Scientist: The target is a TolC family protein from Gammaproteobacteria: TGTTAEADGTVSSYTLDLFGRNQSLSRAARETWLASEFTAQNTRLTLIAEISTAWLTLAADNSNLALAKETMASAENSMKIIQRQQQVGTAAATDVSEAMSVYQQARASVASYQTQVMQDKNALNLLAGTTLAENLLPGTLESLPEQMIS

The starting design is an 83-residue minibinder: GGYGLAELQYAILKKFFPDLPPLSEKVKEKVSEKHKELLEEVEEEIEELEDEDDEEEIIEIIMKFVPLFILSAFKIFLEAANN

Computed backbone of the complex, before any changes:
Amino acid sequence: TGTTAEADGTVSSYTLDLFGRNQSLSRAARETWLASEFTAQNTRLTLIAEISTAWLTLAADNSNLALAKETMASAENSMKIIQRQQQVGTAAATDVSEAMSVYQQARASVASYQTQVMQDKNALNLLAGTTLAENLLPGTLESLPEQMIS
Amino acid sequence: GGYGLAELQYAILKKFFPDLPPLSEKVKEKVSEKHKELLEEVEEEIEELEDEDDEEEIIEIIMKFVPLFILSAFKIFLEAANN
Repeated sequence: TGTTAEADGTVSSYTLDLFGRNQSLSRAARETWLASEFTAQNTRLTLIAEISTAWLTLAADNSNLALAKETMASAENSMKIIQRQQQVGTAAATDVSEAMSVYQQARASVASYQTQVMQDKNALNLLAGTTLAENLLPGTLESLPEQMIS
Repeated sequence: GGYGLAELQYAILKKFFPDLPPLSEKVKEKVSEKHKELLEEVEEEIEELEDEDDEEEIIEIIMKFVPLFILSAFKIFLEAANN
């Protein structure tokens, strides 16, 4: 395989890192596919596979980020309600501290997924050899069924 | 049997769509056949380029087909649930 195959090794490492926590099956399937296809004469299918995987990874992390933002918004609203209750004497200071801790954990999760989305975009651009226009990037996984209908 | 792009796409999609049926060898073959058809279409469009070595245009063609590779596999995975 050519230069693209060598870059695929680097992207495969980033792809495995993005899915590594809960994606042992995905990693094993990718490594097996790459081993069998590395001897194949179809270099372009290998590139399409790598780009498709990176594209789908970005879509999945867009979904994770969207959910994390919803969770953060919910935690923020809960924290504000409990703060108001403390101000009028119906909640304890420890209740506020617990609500703030939940909110801060949700904020950290959003920041983590924002970083992962940025890393996913970088990996996809590296595979493509250029910075892709925004209209070529995926939305969320939830939008995929709508594309199938149309 | 070997593994392929079908297994990679299934693993990712299964995480977010847990109701997908187990991946069978018949489904993997069906997805692989569809992916070969799509690859032929990609190659045909590349051959129609004025400069077949224009990597920017090649990447644009590939990016046009990436969602089709994913969606066709997803459709076949869903059809397995009905059969």

Where do they meet?

Colleague: The binder's three helices cover a largely helical target surface, where hydrophobic I48, W55, L56 and M148 lie among polar R44, E50 and N64. Every structure and binding outcome here is computed, not measured.

Scientist: In the first round, how would the binder replacements L8->M, A11->K and L71->Q change the interaction?

Colleague: They likely wouldn't, so the starting design stays. On helix 1, M8 only grazes target T53, as leucine does, and position 11 makes no lasting contact. On helix 3, Q71 keeps target M148 but gives up L144 and Q147.

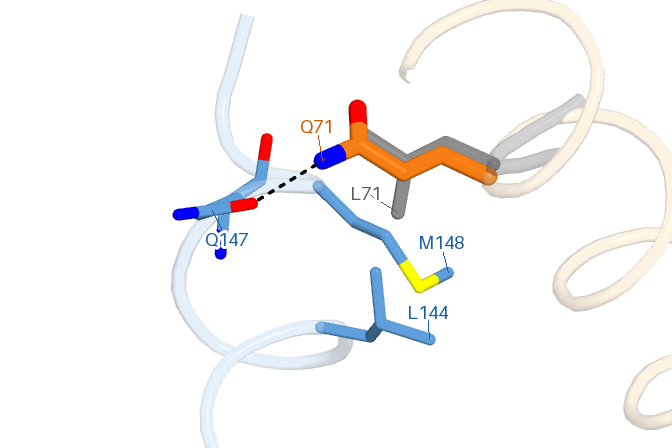
Binder L71->Q beside target L144, Q147 and M148, with the old side chain gray, the new orange and target residues blue. Only one of the repeated predictions is pictured each time, with dashes for its possible hydrogen bonds; the discussion ignores those that don't recur across predictions.

Scientist: Is binding preserved, improved or reduced following I46->E, I70->W and L71->V?

Colleague: Greatly reduced, by prediction. The original residues touch target R44, W55, L56 and the M148 region, but the variant cannot be placed reliably. Tryptophan may overcrowd the central interface, though no replacement is tested alone.

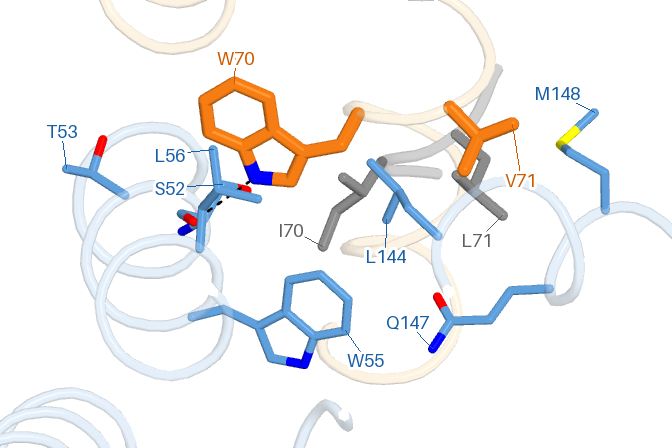
Binder I70->W and L71->V with target W55, L56, L144 and M148.

Scientist: True or false: G4->A and F74->Y change binding very little.

Colleague: True, as modelled. Loop position 4 stays uninvolved. Y74 loses phenylalanine's packing against target P145 and M148, while the binder shifts and its L71 picks up P145, perhaps compensating.

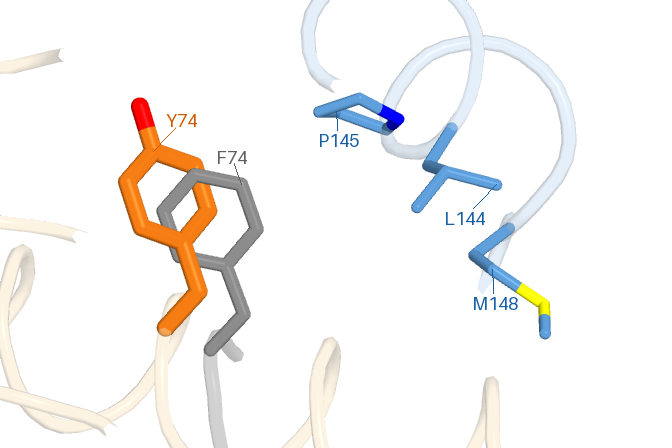
Binder F74->Y with target L144, P145 and M148.

Scientist: Would K15->L, V66->I and F69->I hurt how the binder sticks?

Colleague: No, likely no real effect. Position 15 remains off the interface, and I66 keeps valine's contacts with target I51, S52 and W55. The smaller I69 only skims target I48, which binder L39 now reaches.

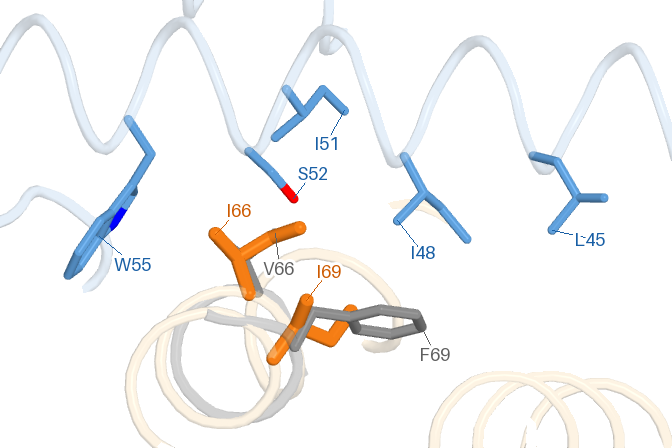
Binder V66->I and F69->I with target I48, I51, S52 and W55.

Scientist: How would L8->R, F17->Y and L68->H change the starting design's interaction?

Colleague: They are predicted to strengthen it, making this the best design so far. Where leucine just brushes target T53, R8 rests against it and forms a salt bridge with target E50. That charge pairing plausibly helps, since the other replacements offer little contact: Y17 loses most of phenylalanine's packing, and H68 merely grazes target I149. The binder also shifts, taking its F74 off target P145.

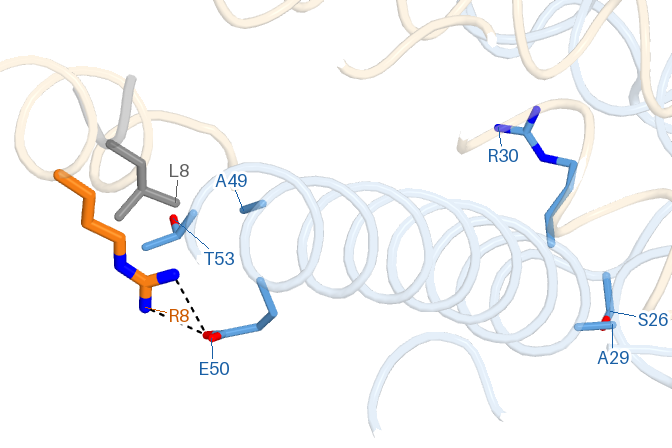
Binder L8->R with target A49, E50 and T53.

Scientist: From there, is binding preserved, improved or reduced following Q9->L and F16->H?

Colleague: Improved, in the prediction, so both join the best design so far. L9 meets target L56 as glutamine does, but with better-matched, nonpolar chemistry. H16 retains target A60 and L141, trading packing against S63 and N64 for a hydrogen bond to N64. Either helix 1 replacement could be responsible.

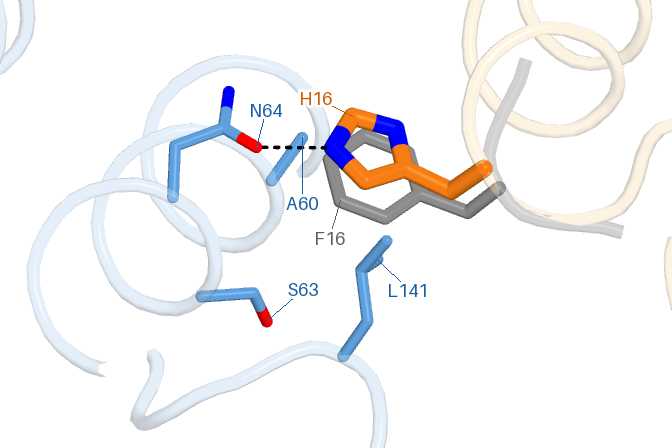
Binder F16->H with target A60, S63, N64 and L141.

Scientist: True or false: compared with that design, R8->Y, V42->W and P67->L change binding very little.

Colleague: False; predicted binding deteriorates sharply. Y8 loses the salt bridge to target E50, W42 loses valine's contact with target I48, and L67 keeps target W55 but not M148. The binder shifts, and its H16 no longer bonds to target N64. Lost charge and added bulk may both matter.

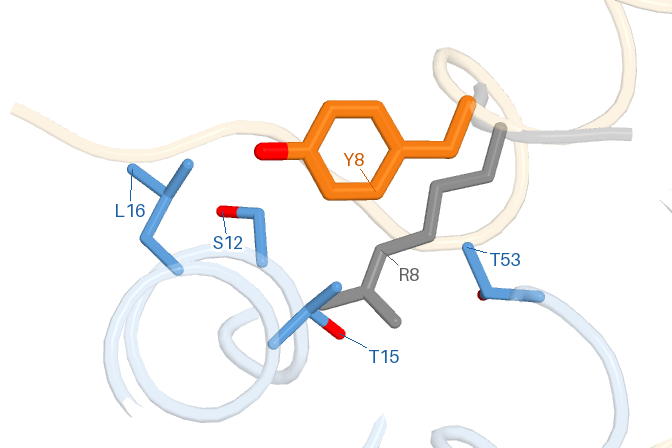
Binder R8->Y with target S12, T15, L16 and T53, the old binder laid onto the new pose.

Scientist: Would I12->Y and E43->V hurt the best design so far?

Colleague: Yes, they're predicted to hurt badly. On helix 2, valine cannot keep glutamate's salt bridge to target R44. Y12 adds target A60 to L56 and T57, but binder L9 and L13 lose L56, and binder H16 loses A60. The larger ring may displace its neighbours.

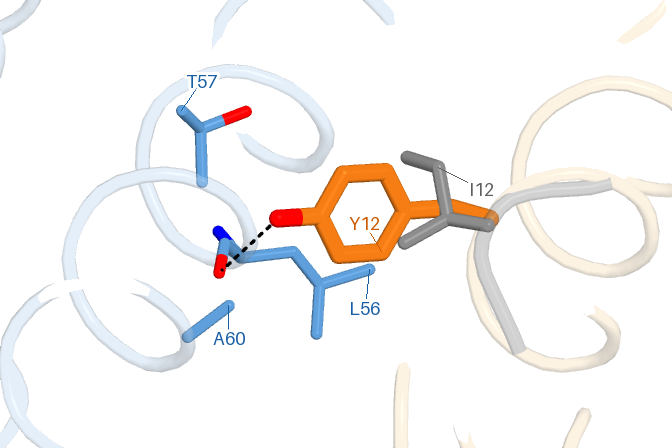
Binder I12->Y with target L56, T57 and A60, the old binder laid onto the new pose.

Scientist: How would L9->F, L39->F and H68->Y change the interaction?

Colleague: Probably very little, so they aren't kept. F9 adds target S52 to L56, F39 spreads from target L45 to Q41 and I48, and Y68 meets target M148 as histidine does. Broader contact brings no evident benefit.

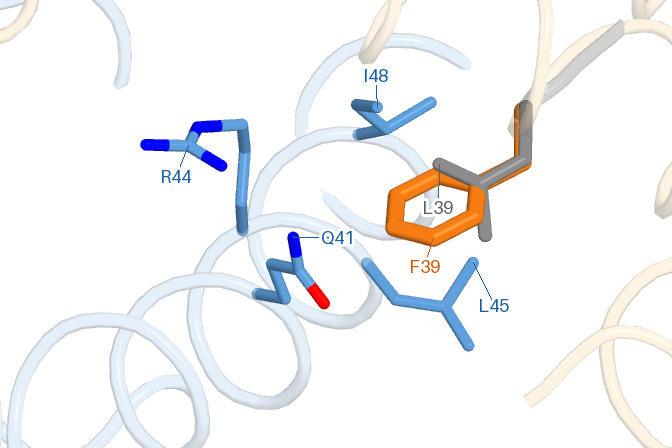
Binder L39->F with target Q41, L45 and I48, the old binder laid onto the new pose.

Scientist: Is binding preserved, improved or reduced following Y17->F and P67->Y?

Colleague: Preserved, as computed. F17 regains packing against target L141 and P145. Y67 keeps target W55 and exchanges M148 for a hydrogen bond to Q147. The binder shifts, engaging its H35 but disengaging its I46, I59 and I62, so gains and losses may cancel.

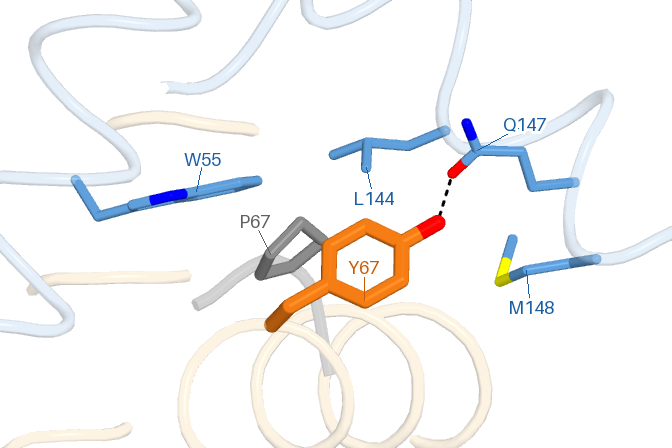
Binder P67->Y with target W55, Q147 and M148.

Scientist: True or false: E29->K, L39->Y and E47->K change binding very little.

Colleague: True, by prediction. Both charge reversals on helix 2 lack stable target contacts. Y39 adds target R44 and I48 to L45 and hydrogen-bonds to the Q41 backbone. The contacts don't explain why that brings no gain.

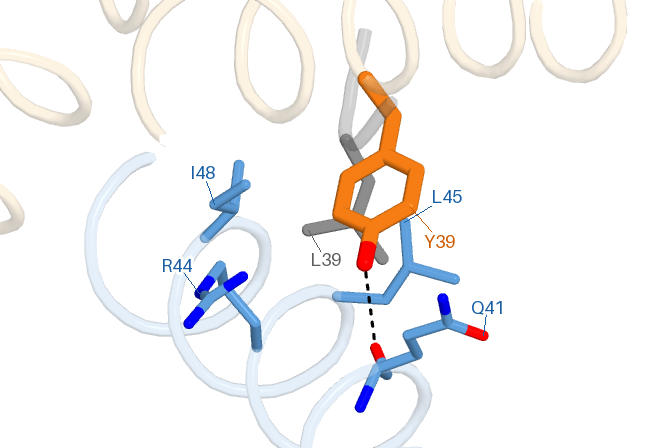
Binder L39->Y with target Q41, R44, L45 and I48.

Scientist: Would L39->F, E43->Y and V66->E hurt how the binder sticks?

Colleague: Yes, they're expected to hurt severely, and no dependable pose emerges. Y43 removes the charge that pairs with target R44, while E66 puts a charge where valine sits against target S52 and W55. Burying a carboxylate is costly. With F39 tolerated earlier, these two are the likelier causes.

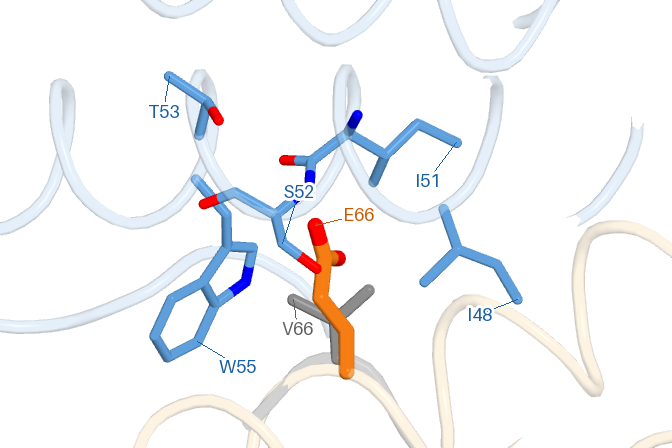
Binder V66->E with target I51, S52 and W55, the variant laid onto the earlier design's pose.

Scientist: How would L13->F and H35->F change the interaction?

Colleague: They likely wouldn't. F13 keeps target L56 and reaches L144, while F35 finds target L45, I48 and A49 where histidine has no steady partner. Binder H16 leaves target A60 and switches its hydrogen bond from N64 to E142, suggesting the N64 bond is replaceable.

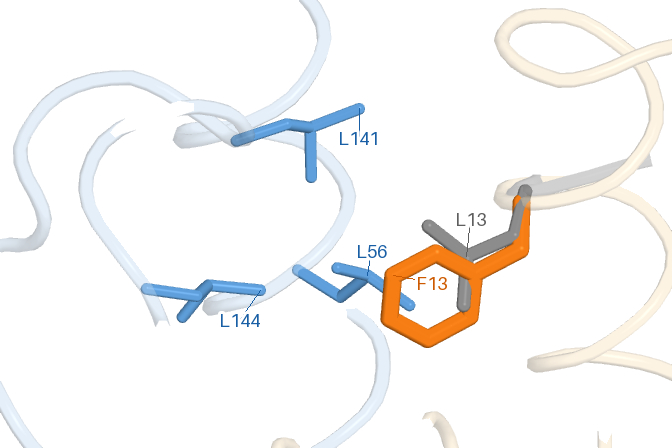
Binder L13->F with target L56, L141 and L144.

Scientist: Is binding preserved, improved or reduced following Y3->F, E47->K and E55->R?

Colleague: Preserved, as modelled. Positions 3 and 47 stay clear of the target, and R55 goes from no stable contact to brushing target A128 and G129. All seem too peripheral to matter much.

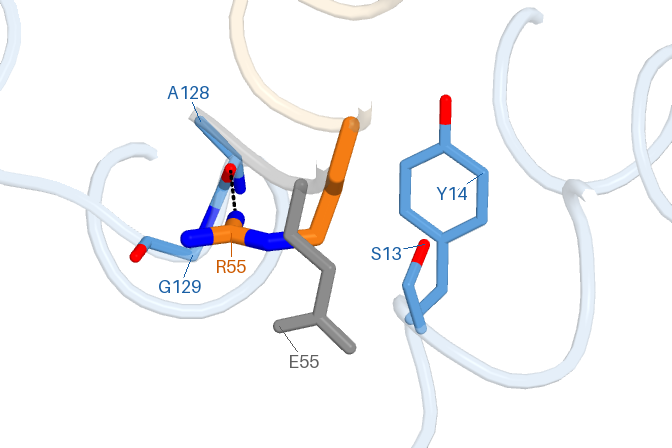
Binder E55->R with target A128 and G129.

Scientist: True or false: G2->L and I70->V change binding very little.

Colleague: True, in the prediction. L2 settles against target L45, which glycine only skims. V70 keeps target S52, W55 and L56, so a slightly smaller branched side chain appears sufficient. Binder I12 loses target T57.

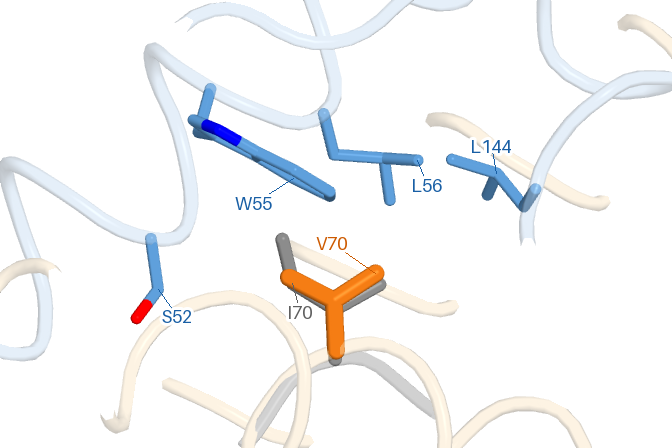
Binder I70->V with target S52, W55 and L56.

Scientist: Would L39->F, V42->F and I46->L hurt how the binder sticks?

Colleague: No, likely no real effect. F39 adds target R44 and I48, F42 keeps target I48 and adds R44, and L46 stays against R44. Helix 2 seems to accept varied hydrophobic shapes, including a ring at 42.

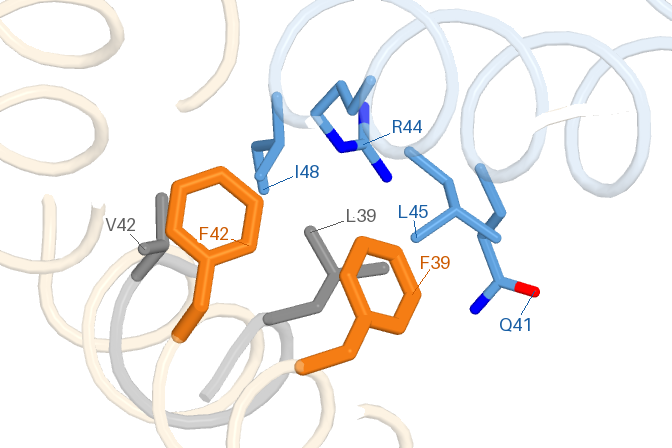
Binder L39->F and V42->F with target R44, L45 and I48.

Scientist: Which design is best overall?

Colleague: The one from round six, carrying L8->R, Q9->L, F16->H, F17->Y and L68->H. Its interface is confidently modelled, and its predicted binding is far better than the starting design's: GGYGLAERLYAILKKHYPDLPPLSEKVKEKVSEKHKELLEEVEEEIEELEDEDDEEEIIEIIMKFVPHFILSAFKIFLEAANN

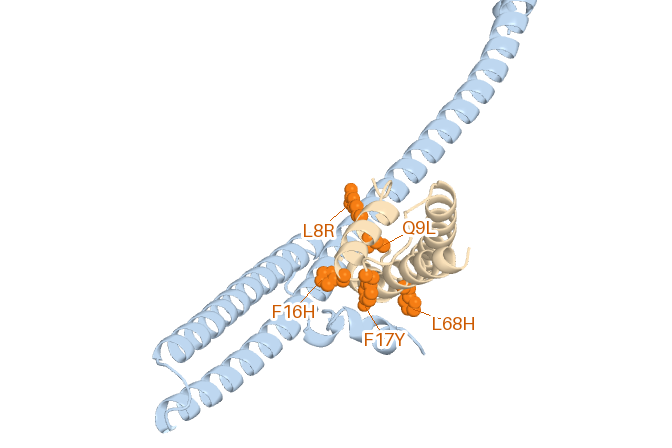
The final complex, with the target pale blue, the binder pale orange and side chains that differ from the start as orange spheres.

Scientist: What does this target want from a binder?

Colleague: The predictions favor a hydrophobic core with matched polar partners around it, though grouped replacements leave individual roles inferred. Binder L9, I12 and L13 cover target L56; binder V42, I62 and F69 cover target I48; and binder V66 and I70 meet target S52 and W55. Around these, they favor a positive side chain at 8 for target E50, a negative one at 43 for target R44, and possibly a hydrogen-bonding ring at 16.

Avoid losing those salt bridges, placing charge at 66, or putting large rings at 12 or 70, since each accompanies a steep predicted decline. Extra aromatic contact at 13, 35 or 39 appears tolerated but brings no predicted gain.